The starting design was a nanobody (VHH) against a DUF7718 domain-containing protein from Halobacteria. Every structure here was computed, and every binding outcome was inferred from those structures rather than measured.

Target: MTDYEVTPPPERLADRVQLRTAFSTERGEVTKFMIQLEYWLDGDWHEVVRYDHDRDAPGGHDVTEEGVHRDVYRDGEKYDTEEVSPPIPANEAFDHAEEDLRENIERLIKRFEKWHGVKDRSDP

Starting design: QLQLVESGGGLVQAGGSLRLSCTASGSSLYMGWFRQGPGKEREFVAVINLFFDTTYYVDSVKGRFTISRDNAKNTLYLQMNSLKSEDTAVYYCAAAEGIASGDYYWGKGTRVTVSS

Computed backbone of the complex, before any changes:
Amino acid sequence: MTDYEVTPPPERLADRVQLRTAFSTERGEVTKFMIQLEYWLDGDWHEVVRYDHDRDAPGGHDVTEEGVHRDVYRDGEKYDTEEVSPPIPANEAFDHAEEDLRENIERLIKRFEKWHGVKDRSDP
Amino acid sequence: QLQLVESGGGLVQAGGSLRLSCTASGSSLYMGWFRQGPGKEREFVAVINLFFDTTYYVDSVKGRFTISRDNAKNTLYLQMNSLKSEDTAVYYCAAAEGIASGDYYWGKGTRVTVSS
């Protein structure tokens, strides 16, 4: 069975918003993934939220033990961790994280904008 | 019951190009292409997330293959350039609600043969 790593370039979702994703597989099983929403602020891309799984990395999350979590960023640092699911298989976790982002993306962007004083185009 | 119909396969010389088409009877969150070469298991080629437009390619086709869609015709395309003999396979259009854990709907396949 072929192992892969899939890392598309970031996808521009809106004027100041992009999405970064990646996943790796071994023998048909997801071994690591990342889904990261980013916002252009003060000349650089900043994390808004991140979902990840890397059971083999030091300090990495293992969704099969921890469940899926949304790491929330504020002022360039991890500010909070929000639960998304109980422990689930890694293959289900990637899809669950993607669904969670899809369902919450507008709220997450608006919260980030409010926290950082961005009022002009995204906050009617 | 999502229906997927592929077309565009054929015989092509190495270095050549083909464009595969897949017409769908409805929509799905993910659509893409898998392929199965002689004596091999079916493998991932390219998938697009139709909500975010994120495109995912296996490394061996990056820069050579481009996935795209025409929403008005409910049609997915795979533009295959710089074809190599190892691209010889039956190409299947696929659709799912999840890229990793979803059950895929499959088309019947279209054969691509790359002669050296």
């Amino acid at each position: 069975m072929t192992d892969y790593e899939v890392t598309p370039p970031p996808e521009r979702l809106a004027d100041r918003v992009q999405l970064r994703t990646a996943f790796s597989t071994e023998r048909g099983e997801v071994t690591k993934f990342m889904i990261q929403l980013e916002y252009w602020l003060d000349g650089d891309w900043h994390e808004v939220v991140r979902y990840d799984h890397d059971r083999d990395a030091p300090g990495g999350h293992d969704v099969t033990e921890e469940g899926v979590h949304r790491d929330v960023y504020r002022d360039g640092e991890k500010y909070d961790t929000e639960e998304v699911s109980p422990p689930i298989p890694a293959n289900e976790a990637f899809d669950h994280a993607e669904e969670d982002l899809r369902e919450n993306i507008e709220r997450l962007i608006k919260r980030f904008e409010k926290w950082h004083g961005v009022k002009d185009r995204s906050d009617p | 019951q999502l229906q997927l119909v592929e077309s565009g396969g054929g015989l092509v010389q190495a270095g050549g190009s083909l464009r595969l088409s897949c017409t769908a009877s409805g929509s799905s969150l993910y659509m893409g292409w898998f392929r199965q070469g002689p004596g091999k298991e079916r493998e991932f080629v390219a998938v697009i997330n139709l909500f975010f437009d994120t495109t995912y390619y296996v490394d061996s086709v990056k820069g050579r293959f481009t996935i795209s869609r025409d929403n008005a015709k409910n049609t997915l395309y795979l533009q295959m350039n710089s074809l190599k003999s190892e691209d010889t396979a039956v190409y299947y259009c696929a659709a799912a609600e999840g890229i990793a854990s979803g059950d895929y709907y499959w088309g019947k396949g279209t054969r691509v043969t790359v002669s050296s």

Residues are numbered sequentially along each chain, not by an antibody scheme.

The binder lay across a surface where the target's strands meet a helical stretch. In CDR2, F52 sat among target L13, L19, E98, L101, R102 and I105, while N49 hydrogen-bonded to target E98. Binder F51 and the CDR1 residue L29 both rested against target R102. Along the strand side, binder T54, Y56 and V58 covered target Y4, V6, P8, T21 and F23. In CDR3, I99 met target F23 and F94, and the backbone of residues 99 to 101 hydrogen-bonded to target D95. Each round edited the template, meaning the best design up to that point, and was judged against it.

## Round 1: Y30→R/F51→N

The pair Y30→R/F51→N was predicted to be severely damaging. In the template, binder Y30 only grazed target F94 and E98, while F51 lay against target R102. The variant could not be placed reliably, so its contacts were unknown. Asparagine lacks the broad aromatic face that suits an arginine neighbour, which may have contributed, but this round did not separate the edits.

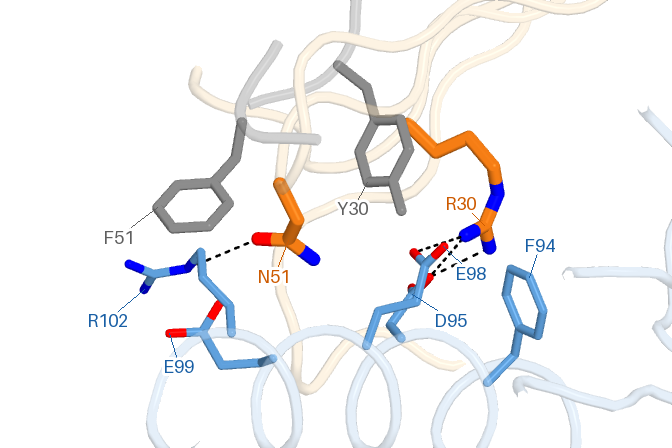
Binder edits F51→N and Y30→R, with old side chains in gray, new ones in orange, and target residues including F94, E98 and R102 in blue. These views use one predicted model apiece and draw its polar contacts as dashes; the text follows the consensus of the predictions, so the two can differ.

## Round 2: N49→H

Predicted affinity decreased with N49→H. The binder's asparagine had hydrogen-bonded to target E98 on the helix, and the histidine variant gave no dependable arrangement of the complex. Histidine can also donate a hydrogen bond, but its bulkier ring may not have fitted where the compact amide did.

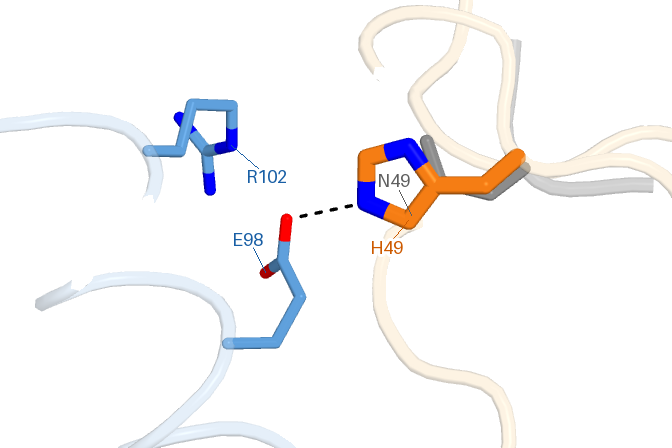
Binder edit N49→H beside target E98 and R102.

## Round 3: Y30→K/T54→R

With Y30→K/T54→R, predicted affinity decreased sharply. Binder Y30 had sat at the fringe of target F94 and E98, and T54 had rested on target P8. How the variant would sit remained uncertain. Positive charges might seem a natural match for this acidic target, but both were introduced near nonpolar residues, where shedding water could be costly. Either edit could have been responsible.

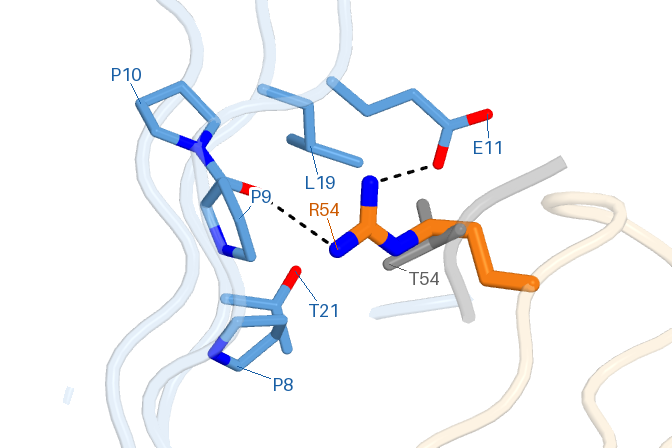
Binder edit T54→R near target P8, E11, L19 and T21.

## Round 4: Y30→N/Y56→W

Combining Y30→N/Y56→W was predicted to be highly damaging. Whereas binder Y30 made little contact, Y56 lay across target V6, P8, T21 and F23 and hydrogen-bonded to T21. No trustworthy model of the new complex emerged. Tryptophan is larger than tyrosine and lacks its hydroxyl, so it may have spoiled that fit, although the accompanying loss of Y30 could also have mattered.

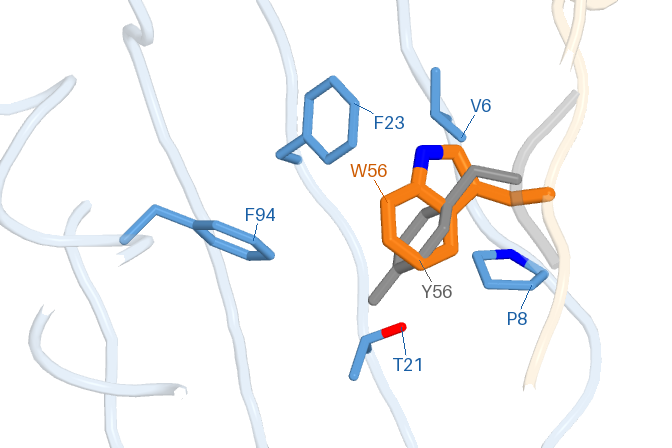
Binder edit Y56→W, with the variant laid onto the earlier design's pose, near target V6, P8, T21 and F23.

## Round 5: L29→R

The single edit L29→R brought a large decrease in predicted affinity. This CDR1 leucine had leaned on target R102, and the variant had no well-defined placement. A plausible reason is that leucine can lie against an arginine side chain without an electrostatic penalty, whereas another arginine puts like charges side by side.

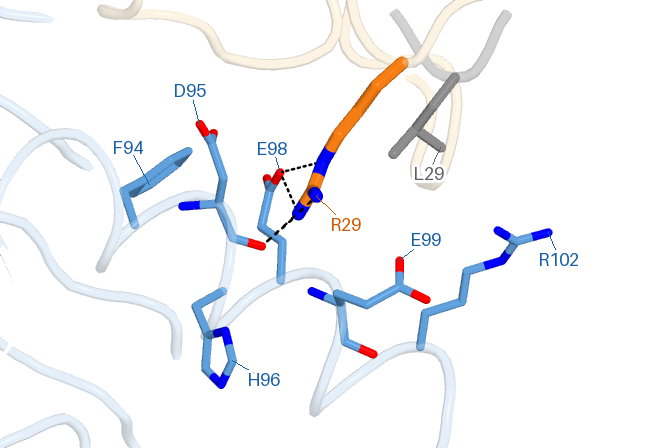
Binder edit L29→R facing target helix residues including D95, E98, E99 and R102.

## Round 6: Y56→Q

Y56→Q was predicted to be strongly damaging. The binder's tyrosine had combined a hydrogen bond to target T21 with broad contact over V6, P8, T21 and F23, and the glutamine variant could not be positioned with confidence. Glutamine can still form hydrogen bonds, so the result suggested that this largely nonpolar patch also depended on the ring.

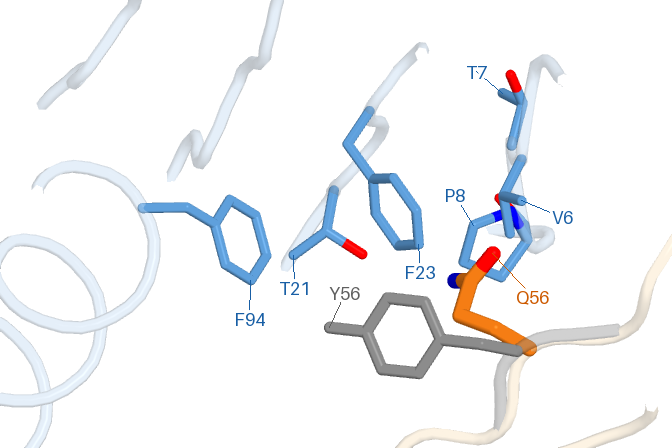
Binder edit Y56→Q, with the variant overlaid on the earlier design's pose, near target V6, P8, T21 and F23.

## Round 7: F51→D

Predicted affinity decreased steeply after F51→D. The binder's ring had lain against target R102, and although aspartate could in principle form a salt bridge there, no reliable complex was obtained. An aromatic face probably suited this arginine better, particularly as acidic target residues such as E98 lay close enough to disfavor another negative charge. The starting design remained the template.

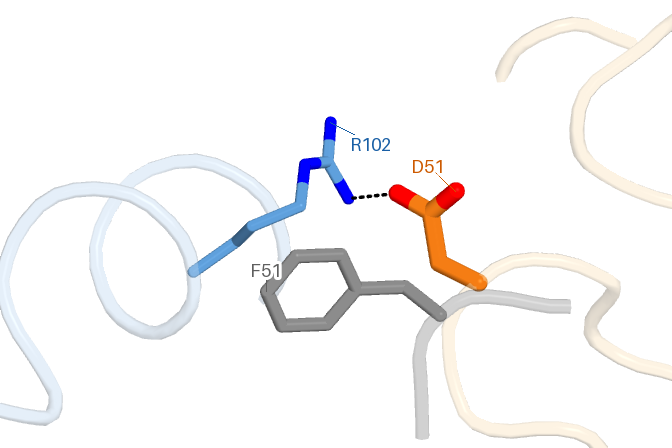
Binder edit F51→D next to target R102.

## Round 8: D53→G

D53→G was predicted to be advantageous and was carried forward. Binder residue 53 made only glancing contact with target E11 both before and after, so the contacts did not explain the gain. Removing a negative charge near a glutamate may have helped, or glycine may have let the CDR2 turn adopt a more comfortable shape.

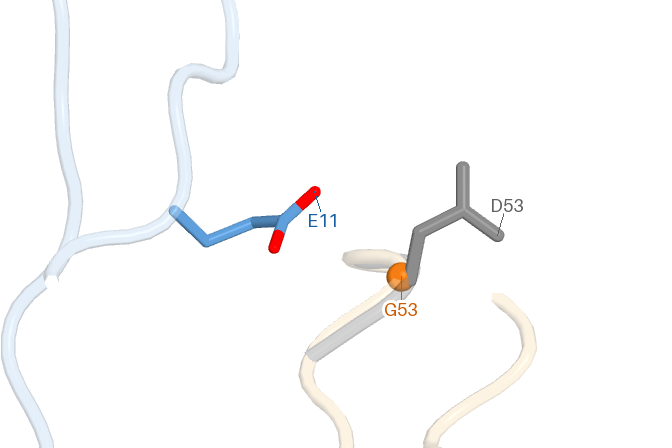
Binder edit D53→G near target E11.

## Round 9: F52→M

A large decrease in predicted affinity followed F52→M. In the template, binder F52 nestled between target L13 and L19 on the strands and E98, L101 and R102 on the helical side. The variant's placement was unresolved. Methionine is also hydrophobic, which suggested that this pocket called for the breadth and rigidity of a ring as well as a nonpolar surface.

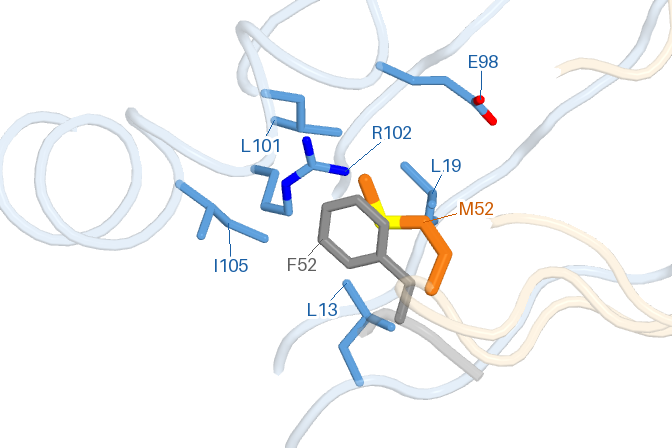
Binder edit F52→M among target L13, L19, E98, L101, R102 and I105.

## Round 10: F51→Y/T54→I

Predicted affinity increased with F51→Y/T54→I, and both edits entered the template. Binder Y51 kept an aromatic ring against target R102. I54 retained the threonine's contact with target P8 and extended to E11 and T21. The wider reach of this larger, nonpolar side chain was a plausible source of the gain, but neither edit was tried alone, so the credit belonged to the pair.

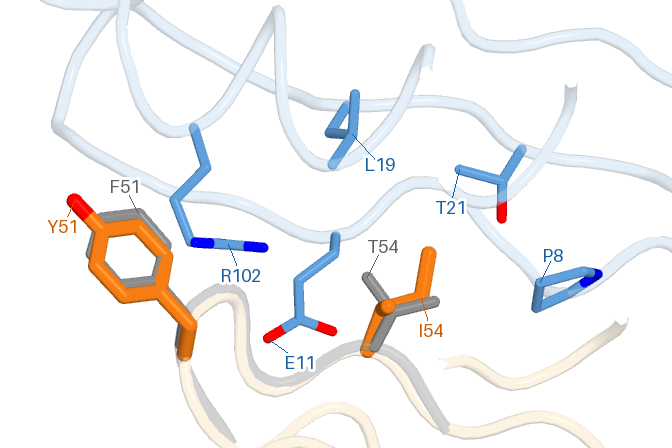
Binder edits T54→I and F51→Y with target P8, E11, T21 and R102.

## Round 11: I99→L

The conservative edit I99→L was predicted to be advantageous, and it was kept. Like isoleucine, the CDR3 leucine touched target F23 and F94 while its backbone hydrogen-bonded to D95. Since the partners were unchanged, they offered no direct explanation. Moving the side chain's branch farther from the backbone may have improved its fit against the aromatic rings.

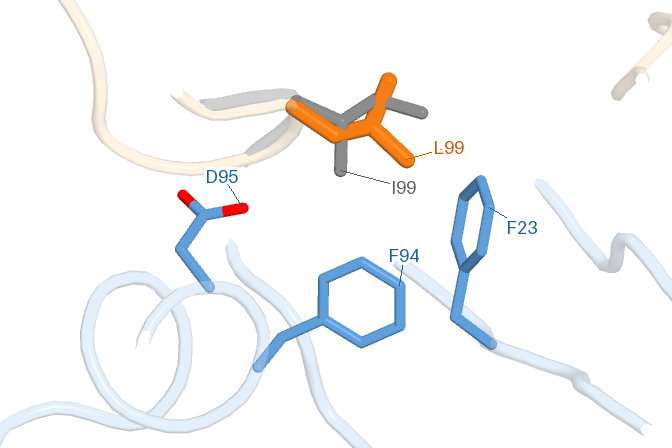
Binder edit I99→L beside target F23, F94 and D95.

## Round 12: I54→H

With I54→H, predicted affinity decreased greatly. The binder's histidine still touched target E11 and T21, and it reached L19 and hydrogen-bonded to that residue's backbone, but it lost contact with P8. Both threonine and isoleucine had rested on this proline. The new polar bond apparently could not make up for leaving it, or for fitting a ring where a branched side chain had been.

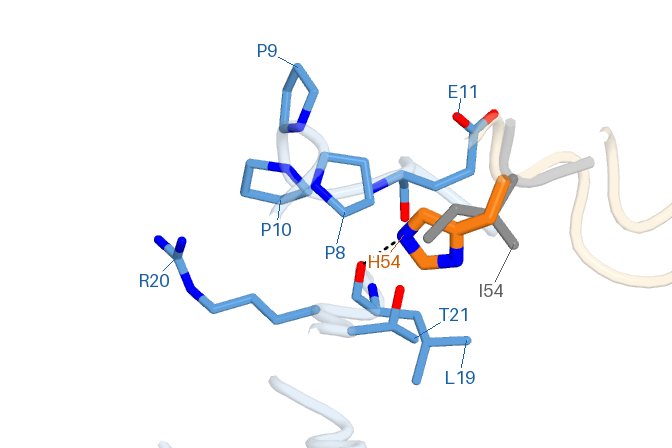
Binder edit I54→H near target P8, E11, L19 and T21.

## Round 13: A100→F

A100→F increased predicted affinity and became part of the template. The binder's alanine had touched target N91 and F94, and phenylalanine kept these partners while reaching F23, T25 and V30 on the strands. The backbone hydrogen bond to target D95 survived, though the one to N91 was lost, as was the contact between binder S101 and target N91. Covering more nonpolar surface seemed to outweigh those losses.

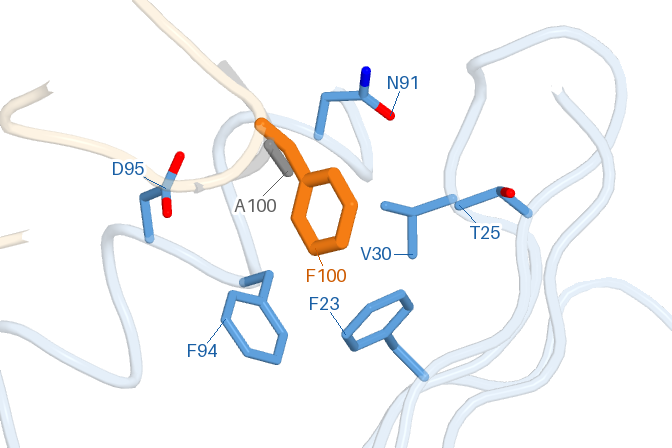
Binder edit A100→F among target F23, T25, V30, N91, F94 and D95.

## Round 14: L99→T

L99→T was predicted to be very damaging. The binder's threonine preserved the backbone hydrogen bond to target D95 and still touched F94, but it no longer reached F23. A shorter, more polar side chain probably left this aromatic patch poorly covered, even with the loop's backbone anchored.

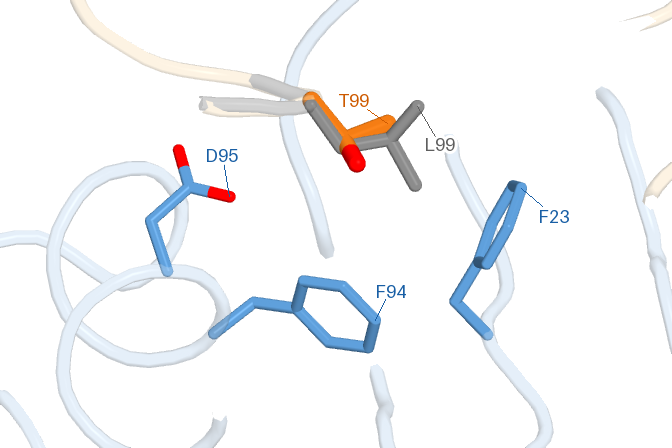
Binder edit L99→T with target F23, F94 and D95.

## Round 15: L99→H

At the same position, L99→H decreased predicted affinity, though less than threonine had. Histidine reached both target F23 and F94 and kept the backbone bond to D95. Elsewhere, the binder's framework residue F44 lost its contact with target V6. Histidine thus appeared long enough for the site, but its polar ring was probably a poorer partner for phenylalanines than leucine.

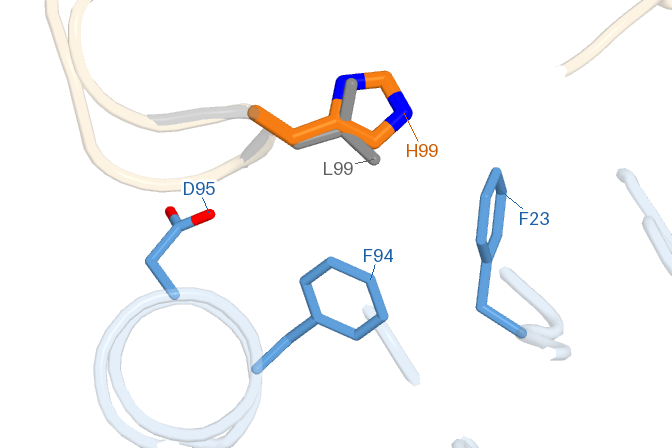
Binder edit L99→H facing target F23, F94 and D95.

## Round 16: L99→I/F100→H

Together, L99→I/F100→H were predicted to be damaging. Binder I99 had the same partners as leucine. H100 lost target T25, retained F23, V30, N91 and F94, and added a backbone hydrogen bond to N91 alongside that to D95. Binder F44 again parted from target V6. Round 11 had already favored leucine over isoleucine, so the decrease could not be assigned to the smaller, more polar ring at position 100 alone.

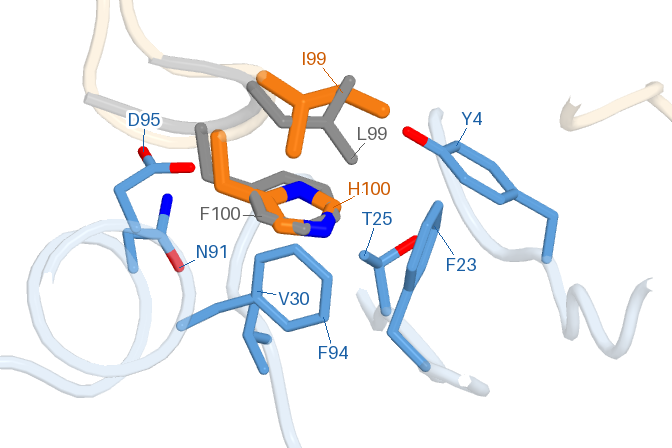
Binder edits F100→H and L99→I near target F23, T25, V30, N91, F94 and D95.

## Round 17: G98→K

G98→K was predicted to be tolerated, with essentially unchanged affinity, and the template kept its glycine. That binder residue had scarcely met target D95, whereas lysine lay against it without forming a salt bridge. The position seemed to have room for a long side chain, but the added contact brought no evident benefit.

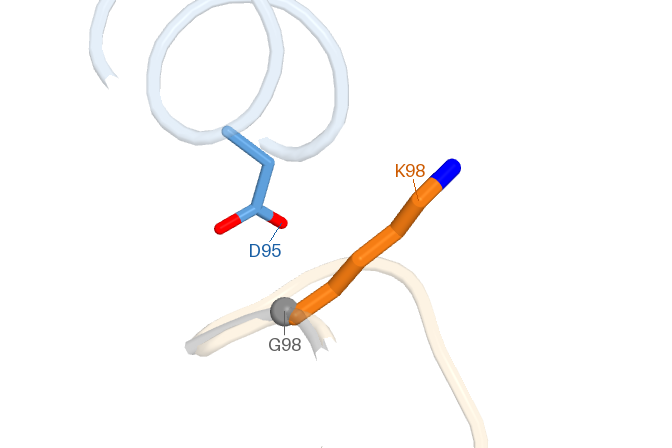
Binder edit G98→K beside target D95.

## Round 18: N49→R/Y51→F

Predicted affinity decreased sharply with N49→R/Y51→F. Binder R49 replaced the asparagine's hydrogen bond to target E98 with a salt bridge, and it also touched and hydrogen-bonded to T21. Binder F51 stayed against target R102. Elsewhere in the binder, F100 gained a backbone bond to target N91, but I54 lost target T21 and F44 lost target V6. The long arginine may have crowded its neighbours, although a contribution from the edit at position 51 could not be excluded.

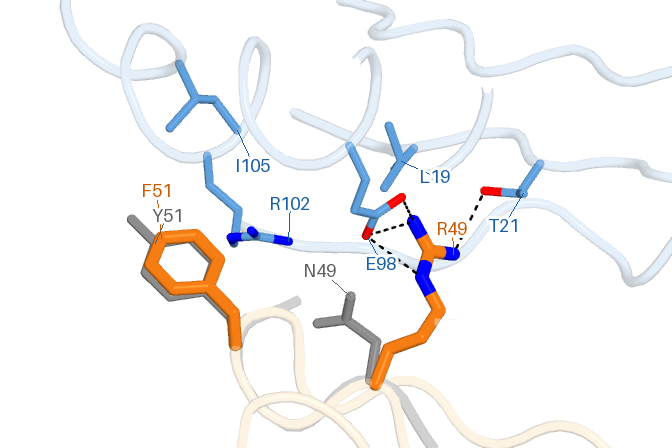
Binder edits N49→R and Y51→F with target L19, T21, E98, R102 and I105.

## The resulting design

The best design was the template established in round 13, carrying F51→Y/D53→G/T54→I/I99→L/A100→F. Its predicted affinity was far higher than that of the starting design, and its interface was modelled with confidence.

Final design: QLQLVESGGGLVQAGGSLRLSCTASGSSLYMGWFRQGPGKEREFVAVINLYFGITYYVDSVKGRFTISRDNAKNTLYLQMNSLKSEDTAVYYCAAAEGLFSGDYYWGKGTRVTVSS

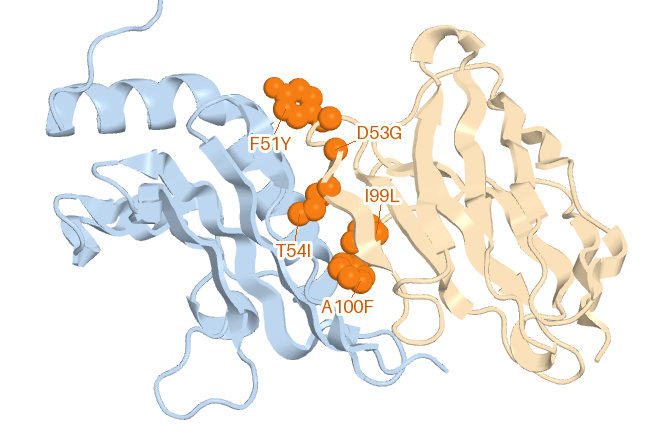
The whole final complex, with the target in pale blue, the binder in pale orange, and side chains that differ from the start as orange spheres.

## What the target wanted from a binder

The predictions favored well-fitted nonpolar side chains spanning the target's strands and helical face. In and just after CDR2, this meant phenylalanine at binder position 52 for the pocket lined by target L13, L19 and L101, a branched residue such as isoleucine at 54 against target P8, and tyrosine at 56 over target V6, T21 and F23. Target R102 was best met by an aromatic ring at binder position 51 and leucine at 29. In CDR3, leucine at 99 and phenylalanine at 100 best covered the patch around target F23 and F94.

The favored polar anchors were compact: binder N49 to target E98, and the CDR3 backbone and S101 to target D95. Glycine was preferred to aspartate at binder position 53, while 98 accepted lysine without gain. Binder F44 and V58 covered target Y4 but were never varied. Binder Y30 was changed only alongside other edits, always with a large predicted loss, so its own role stayed unresolved.

The predictions argued against making positions 54, 56 or 99 more polar and against giving up the rings at 51, 52 or 56. They also gave no support to adding positive charge simply because the target is acidic. Variants that gained a hydrogen bond or salt bridge while losing nonpolar contact had lower predicted affinity.